Biochemist: Which surface of the target does this minibinder cover?

Structural biologist: Mostly a tyrosine-rich set of strands and adjoining loops on a Fibrobacter succinogenes major paralogous domain-containing protein from Bacteroidales. All structures and outcomes here are computed, not measured.

Biochemist: The target sequence is: MKINRLFANVAGKALALATVMMMSMVFTACSKDNDDPKPDPEAGKYVDLGLPSGLKWATCNLGATKPEEYGDYYAWGETAPKDEYKWDNYKWGGEHSITKYSINSQTNYKNEGFVDGKTVLEAADDAATAKLGASWRMPTGDEIDELIEKCTWEWTQLNGVKGHKVTGPNGKFIFLPAAGYRKDTALDGGGKKGFYWSSSLLGNISVYYLYIGSSGRAKNYYSRYYGFPVRPVCR

The starting binder is: QERRLTPEEFHELARELSKFLSPSELVALFREYIRENGPPDGSPRFTQEGDDEDFLNAYFPPDLYDDFDDFFN

Co-folded model of the target and the binder:
């Protein structure tokens, strides 16, 4: 059965707000006559959205150099992208044989019920920390909730790339591209939907992530071996 | 059902029903379930007036249907 195309308002208000990297010019101010603090080496790499937590969000996905670029994809708890995303090559074991971040002995029956009780991604296993340094990490599930609840979300395009402009309480914003996900050797959903890992474990198999689509966003959860992008955060 | 499904049970039930229900039928069933029982553990409130594609991706596995895009094109 073919579903008739929904004539969603494709002629709707697509705001092409292309003021990328507006913050990069702020830190070249010419006031060097005083003992000013040294420039923040992370300047231009994050946006302070004015969130209640004070958390800052990266301007780009991990592995990207522009806000609209998809970046790299990571299985959860791995620090390098792969050509293939499947249980067979997952670093921390298999569906019933998890070797790290295990909270349920019954579901881990192929690894003698191994449990370590770890529900928070350690820095060594955090792709953002591994690639960008100790100031950077994946957001937690609660920090994803904050982004969803405290920001204004607008489906739009940046340089022809579909995604959400996410504007914080202070009027500053980031762009989250609809970067899709990787499973096996395929990229799926690029340009239509996006998936962003959190550092928060739900169960032996599932990890929380941010879902974005053209008319919605949510905190969802799914299998840790999938390749999702990472949008780093810092304090 | 008297107790709430666990998060993984919620996904497993959806996957089993997706073998027999179209995307729109699955969405209708689970919109009612969530209205009556709430979403599984920890999900932010997602509006039930969102389109069916966003509903499916907000609550369920990203690969629940093989021809996902054909249902929403």
């Amino acid at each position: 059965m073919k579903i008739n195309r929904l004539f969603a308002n494709v002629a709707g208000k697509a705001l092409a707000l292309a003021t990328v990297m507006m913050m990069s010019m702020v830190f070249t101010a010419c006031s060097k006559d005083n003992d000013d603090p040294k420039p923040d080496p992370e300047a231009g790499k994050y946006v302070d959205l004015g969130l209640p937590s004070g958390l800052k969000w990266a301007t780009c996905n991990l592995g990207a150099t522009k806000p609209e670029e998809y970046g790299d994809y990571y299985a959860w708890g791995e620090t390098a992208p792969k050509d293939e995303y499947k249980w067979d090559n997952y670093k921390w074991g298999g569906e019933h044989s998890i070797t790290k971040y295990s909270i349920n002995s019954q579901t881990n029956y192929k690894n003698e019920g191994f449990v370590d009780g770890k529900t928070v991604l350690e820095a060594a296993d955090d792709a953002a920390t591994a690639k960008l340094g100790a100031s950077w990490r994946m957001p937690t599930g609660d920090e994803i909730d904050e982004l969803i609840e405290k920001c204004t979300w607008e489906w739009t395009q940046l340089n022809g790339v579909k995604g959400h402009k996410v504007t914080g309480p202070n009027g500053k914003f980031i762009f989250l591209p609809a970067a899709g996900y990787r499973k096996d050797t395929a990229l799926d959903g690029g340009g239509k939907k996006g998936f962003y890992w959190s550092s928060s474990l739900l169960g032996n198999i599932s990890v929380y992530y941010l879902y974005i689509g053209s008319s919605g966003r949510a905190k969802n959860y799914y299998s840790r071996y999938y390749g999702f992008p990472v949008r780093p955060v810092c304090r | 059902q008297e107790r709430r499904l666990t998060p993984e049970e919620f996904h497993e039930l959806a996957r089993e029903l997706s073998k027999f229900l179209s995307p729109s039928e699955l969405v209708a069933l689970f919109r009612e379930y969530i209205r009556e029982n709430g979403p599984p553990d920890g999900s932010p409130r997602f509006t039930q007036e969102g389109d069916d594609e966003d509903f499916l991706n907000a609550y369920f596995p990203p690969d629940l249907y093989d021809d996902f895009d054909d249902f929403f094109n």

In the first trial, with leucine in place of the binder's Pro7 and lysine in place of its Pro44, is it predicted to hold on more firmly?

Structural biologist: Pro7, in the first helix, touches target Leu202 and Tyr221, hydrogen-bonding to the latter through its backbone; Pro44, in a loop, touches target Lys219. The prediction is yes, and this becomes the current lead. The pose shifts: Leu7 rests on Tyr221, Lys44 meets target Glu149, and binder Ser43 hydrogen-bonds to Lys219. Lysine may suit that acidic neighbor, but this trial cannot divide the credit.

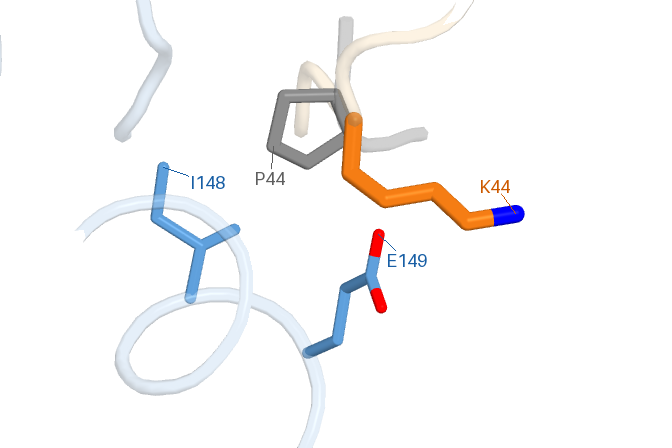
Lysine replacing Pro44 near target Ile148 and Glu149, with old side chains gray, new ones orange and target residues blue. Here and below, any dashes link polar atoms that lie close in one sampled model; a bond that most other predictions lack is treated as absent in the text.

Biochemist: With tyrosine in place of Asn57, is it predicted to bind less or more avidly than the current lead?

Structural biologist: Asn57, in the third helix, lies against target Tyr211, its backbone bonded to target Asn220. Less avidly, by prediction. Tyrosine adds target Lys193 and Phe195, but binder Pro62 loses Phe195 and Ser43 loses Lys219. The ring may displace useful contacts.

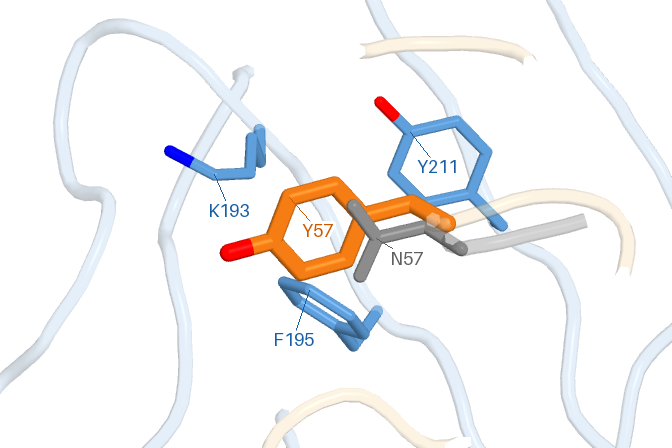
Tyrosine replacing Asn57, with target Lys193, Phe195 and Tyr211.

Biochemist: How is predicted binding affected by leucine in place of Gly50 with glutamate in place of Asp66?

Structural biologist: Neither loop residue has a steady target contact. Predicted binding hardly changes. Leu50 reaches target Gly216 and Glu66 stays free, while Ser43 and Lys44 lose contacts, so gains may cancel losses.

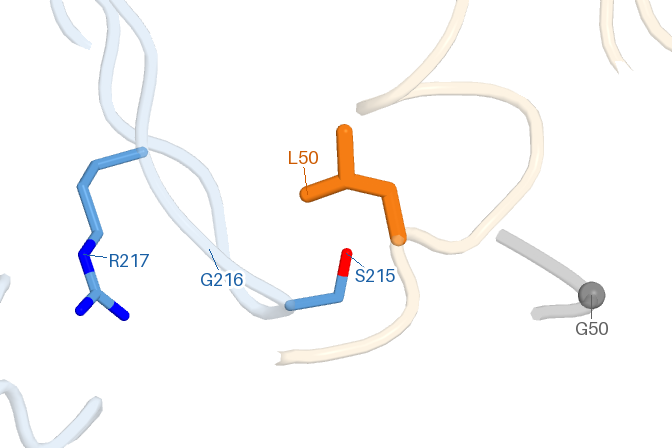
Leucine replacing Gly50, with target Ser215, Gly216 and Arg217.

Biochemist: Would glutamine in place of Glu8, plus leucine in place of Gly50, make a stronger or weaker candidate?

Structural biologist: Glu8, in the first helix, lies on target Leu202 and Tyr221; Gly50 is free. Neither; they seem equivalent in the prediction. Gln8 keeps those partners and Leu50 meets Gly216, but Ser43 again leaves Lys219, perhaps another even trade.

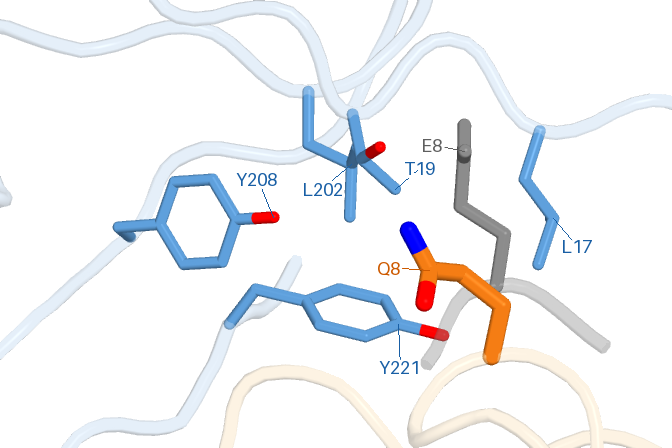
Glutamine replacing Glu8, with target residues including Leu202, Tyr208 and Tyr221.

Biochemist: Would valine in place of Thr47, with tyrosine in place of Asn57, give a firmer modelled grip?

Structural biologist: Thr47, in a loop, grazes target Ser215 and Gly216; Asn57 rests on Tyr211. No, the modelled grip is about the same. Valine still only grazes, and tyrosine again reaches Lys193 and Phe195. Ser43 keeps its hold this time, which may offset the ring's cost.

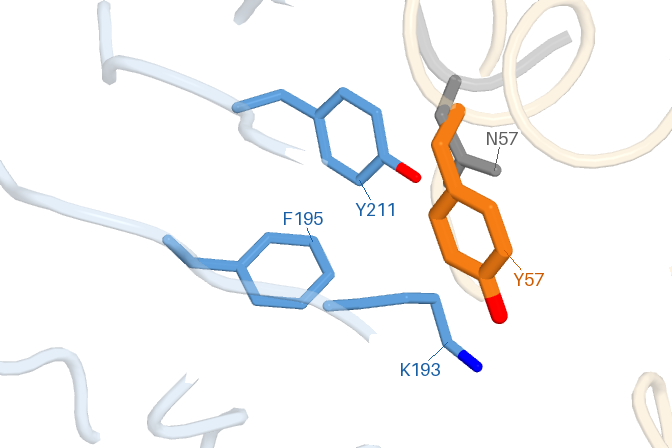
Tyrosine replacing Asn57, with target Lys193, Phe195 and Tyr211.

Biochemist: With leucine in place of Gly50 alone, is the binder expected to be less or more avid?

Structural biologist: That glycine has no regular partner. Equally avid, as computed. Leucine touches Gly216 and binder Asp51 gains target Ser215, but binder Ser43 and Arg45 lose contacts, apparently leaving no net benefit.

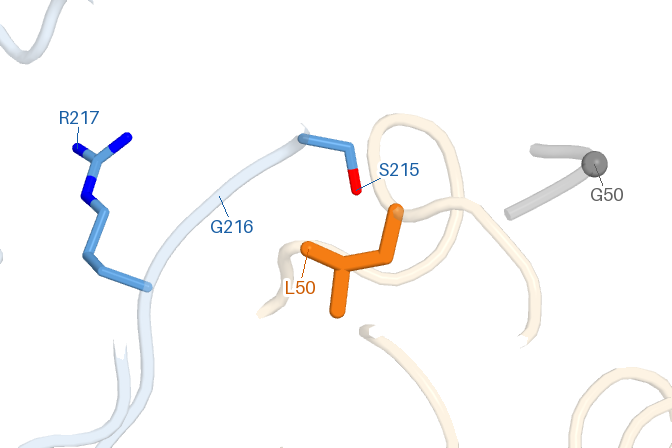
Leucine replacing Gly50, with target Ser215, Gly216 and Arg217.

Biochemist: How does glutamine in place of Glu8, alone, affect computed binding?

Structural biologist: Glu8 sits against Leu202 and Tyr221. Positively, the prediction says, so this becomes the current lead. Glutamine touches the same residues, so contacts don't explain it; a neutral amide may be easier than a charge to bury against that leucine and ring.

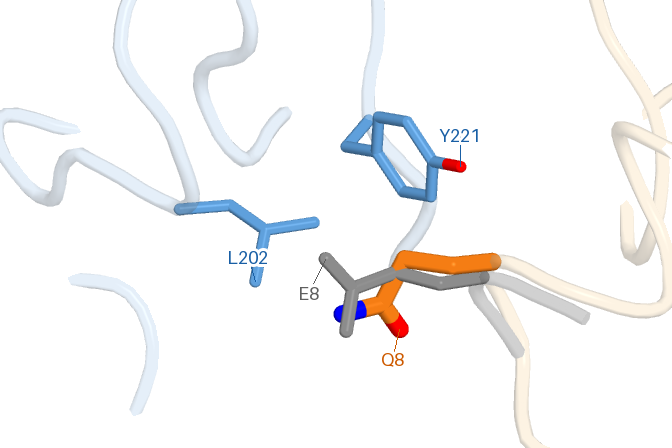
Glutamine replacing Glu8, with target Leu202 and Tyr221.

Biochemist: On this new lead, does tyrosine in place of Asn57 make a stronger or weaker candidate?

Structural biologist: Asn57 still contacts Tyr211 and Asn220. Predicted to be much weaker. Tyrosine gains Lys193 and Phe195, but Pro62 loses Phe195, and Ser43 loses hydrogen bonds to target Asp145 and Lys219. Again, bulk seems to unseat the binder.

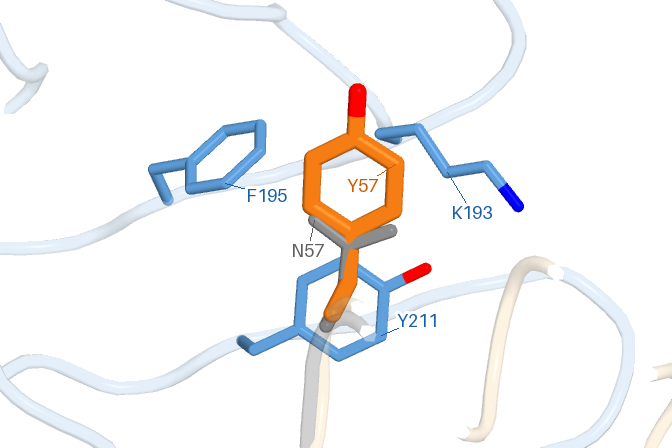
Tyrosine replacing Asn57, with target Lys193, Phe195 and Tyr211.

Biochemist: Is methionine in place of Leu7 predicted to hold more firmly?

Structural biologist: Leu7 leans on Tyr221. No, far less firmly in the model. Methionine keeps Tyr221 and adds a backbone hydrogen bond, but Gln8 comes off Leu202 and Tyr221. Leucine's branched shape may position its neighbor.

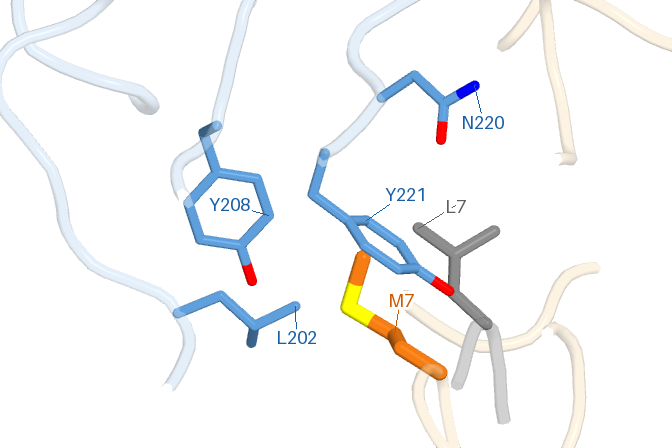
Methionine replacing Leu7, with target Leu202, Tyr208, Asn220 and Tyr221.

Biochemist: With proline back in place of Leu7, is the modelled binder less or more avid?

Structural biologist: Leucine's partner is again Tyr221. Far less avid, by prediction. Proline recovers its original contacts, yet Gln8 loses its own and binder His11 loses Asn220. That supports leucine's role in seating this helix.

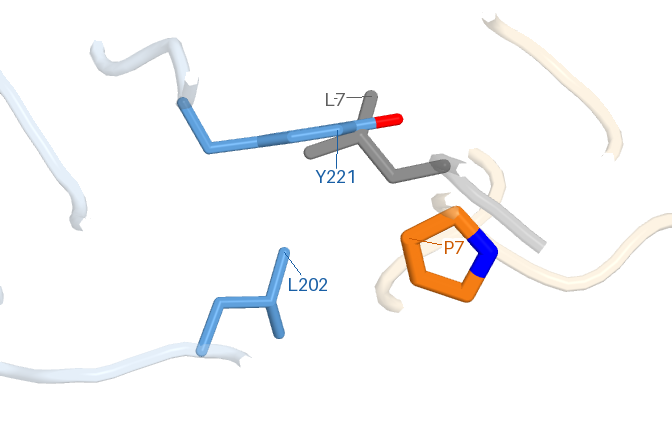
Proline replacing Leu7, with target Leu202 and Tyr221.

Biochemist: What happens with glutamate in place of both Asp66 and Asp69?

Structural biologist: Both are loop residues without lasting contacts in the current lead. Little change is predicted. Glu69 stays free; Glu66 hydrogen-bonds to target Tyr181 but approaches target Asp188, whose like charge may cancel the gain.

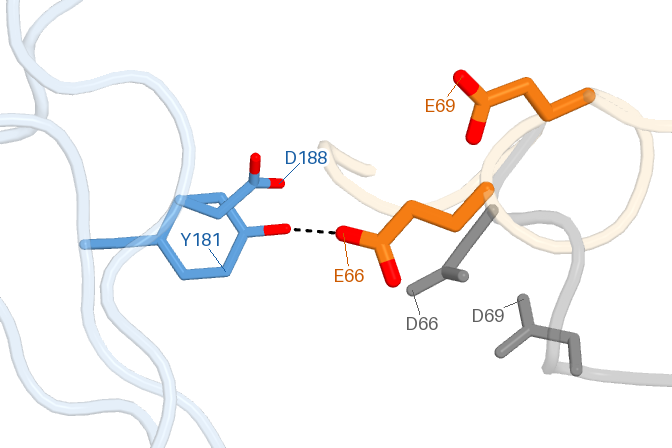
Glutamates replacing Asp66 and Asp69, with target Tyr181 and Asp188.

Biochemist: Would lysine in place of Phe46 be a stronger or weaker candidate?

Structural biologist: This loop phenylalanine nestles against target Ile148 and Arg217, pairing backbones with the latter. Weaker, the model suggests. Lysine keeps Arg217 but loses Ile148, and Ser43's bonds rearrange. Although Lys44 gains a salt bridge to Glu149, this spot probably prefers a hydrophobic ring.

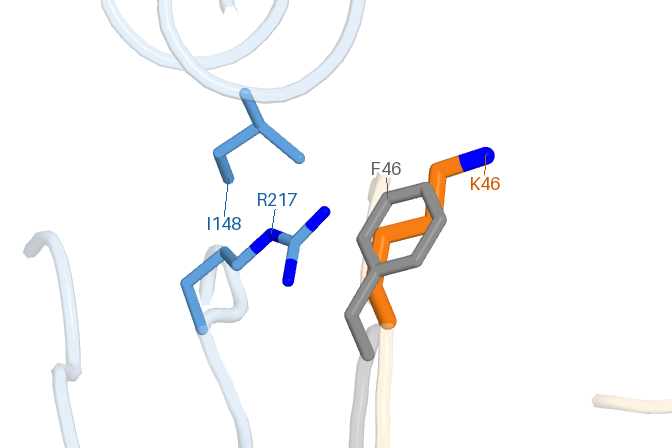
Lysine replacing Phe46, with target Ile148 and Arg217.

Biochemist: Would tyrosine in place of Asn57, with phenylalanine in place of Tyr59, be expected to hold more firmly?

Structural biologist: Asn57 lies on Tyr211, and nearby Tyr59 just brushes Asn220. No, the computed hold is far weaker. Phe59 also just brushes it, while Tyr57 brings the familiar Ser43 and Pro62 losses. Tyrosine alone does similar damage, making it the likely cause.

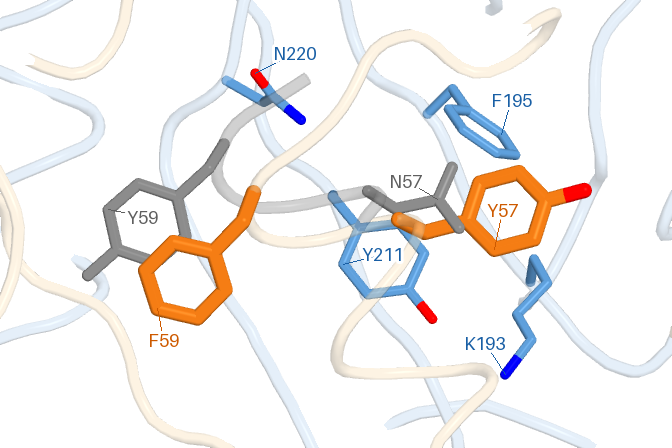
Tyrosine replacing Asn57 and phenylalanine replacing Tyr59, with target Lys193, Phe195, Tyr211 and Asn220.

Biochemist: With proline in place of Ala58, is the binder predicted to be less or more avid?

Structural biologist: Ala58, in the third helix, lightly touches target Tyr211, Ala218, Lys219 and Asn220. Predicted to be much less avid. No reliable placement emerges, so contacts can't explain it; proline, lacking a backbone amide hydrogen, may distort the helix.

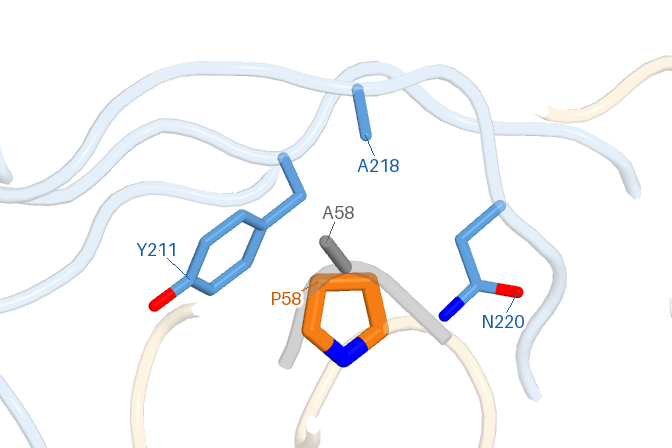
Proline replacing Ala58, with target Tyr211, Ala218 and Asn220.

Biochemist: How does asparagine in place of Arg3 affect modelled binding?

Structural biologist: Arg3, in the opening loop, has no consistent partner. Negatively, in the prediction. Asparagine touches target Lys2, which doesn't explain the decline.

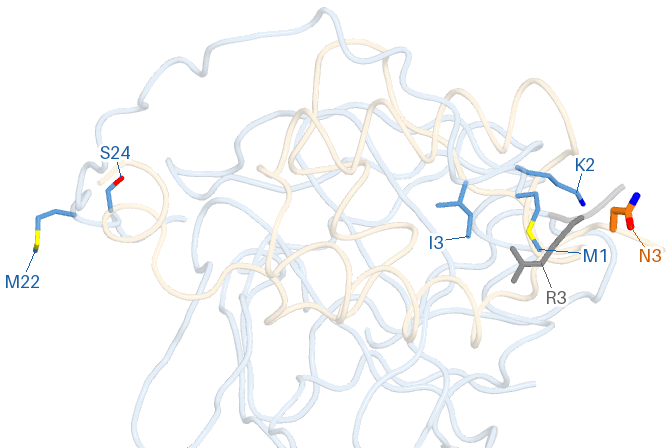
Asparagine replacing Arg3, with target residues including Met1, Lys2 and Ile3.

Biochemist: Would glutamate in place of Gln48, with aspartate in place of Asn73, make a stronger or weaker candidate?

Structural biologist: Gln48, in a loop, touches Ser215; the terminal Asn73 is free. Weaker, as modelled. Glu48 keeps Ser215 and Asp73 stays free, but Ser43 loses Asp145 and Lys219. Added negative charge may shift the pose, though neither mutation is isolated.

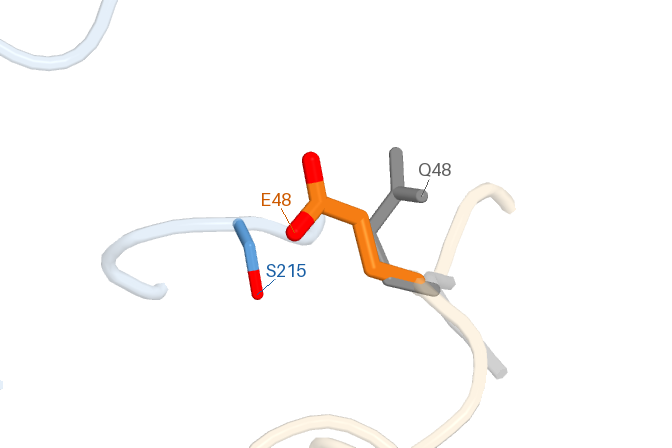
Glutamate replacing Gln48, with target Ser215.

Biochemist: Which design is best overall?

Structural biologist: The one carrying Leu7, Gln8 and Lys44, predicted to bind far better than the start, with a confidently modelled interface: QERRLTLQEFHELARELSKFLSPSELVALFREYIRENGPPDGSKRFTQEGDDEDFLNAYFPPDLYDDFDDFFN

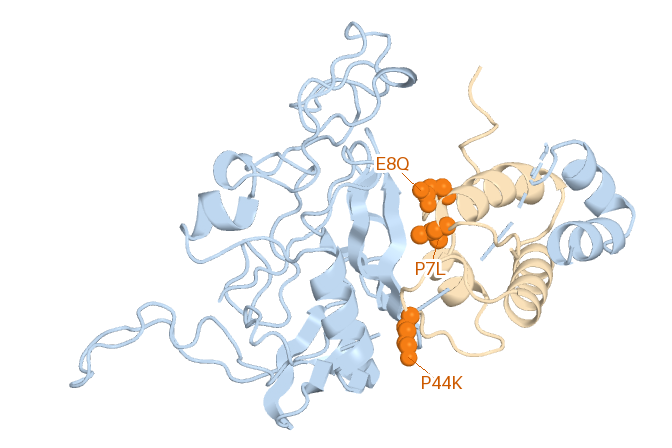
The final complex, with the target pale blue, the binder pale orange and mutated side chains as orange spheres.

Biochemist: So what does this target want?

Structural biologist: The predictions favor branched Leu7 and neutral Gln8 over the target's Leu202 and Tyr221 patch, hydrophobic Phe46 against Ile148, and compact Asn57 on Tyr211. Lys44 sits by Glu149, though it is never tested alone.

Unmutated residues supply much of the rest: binder His11 bonds to target Asn220 and Tyr221, Ser43 to Asp145 and Lys219, and Asp54 to Tyr211 and Ser215, while Arg15 and Pro61 through Asp63 gather around Tyr222.

The predictions disfavor methionine or proline at binder position 7, lysine at 46, proline at 58, asparagine at 3 and, usually, tyrosine at 57. An extra contact seems worth little when it dislodges existing ones.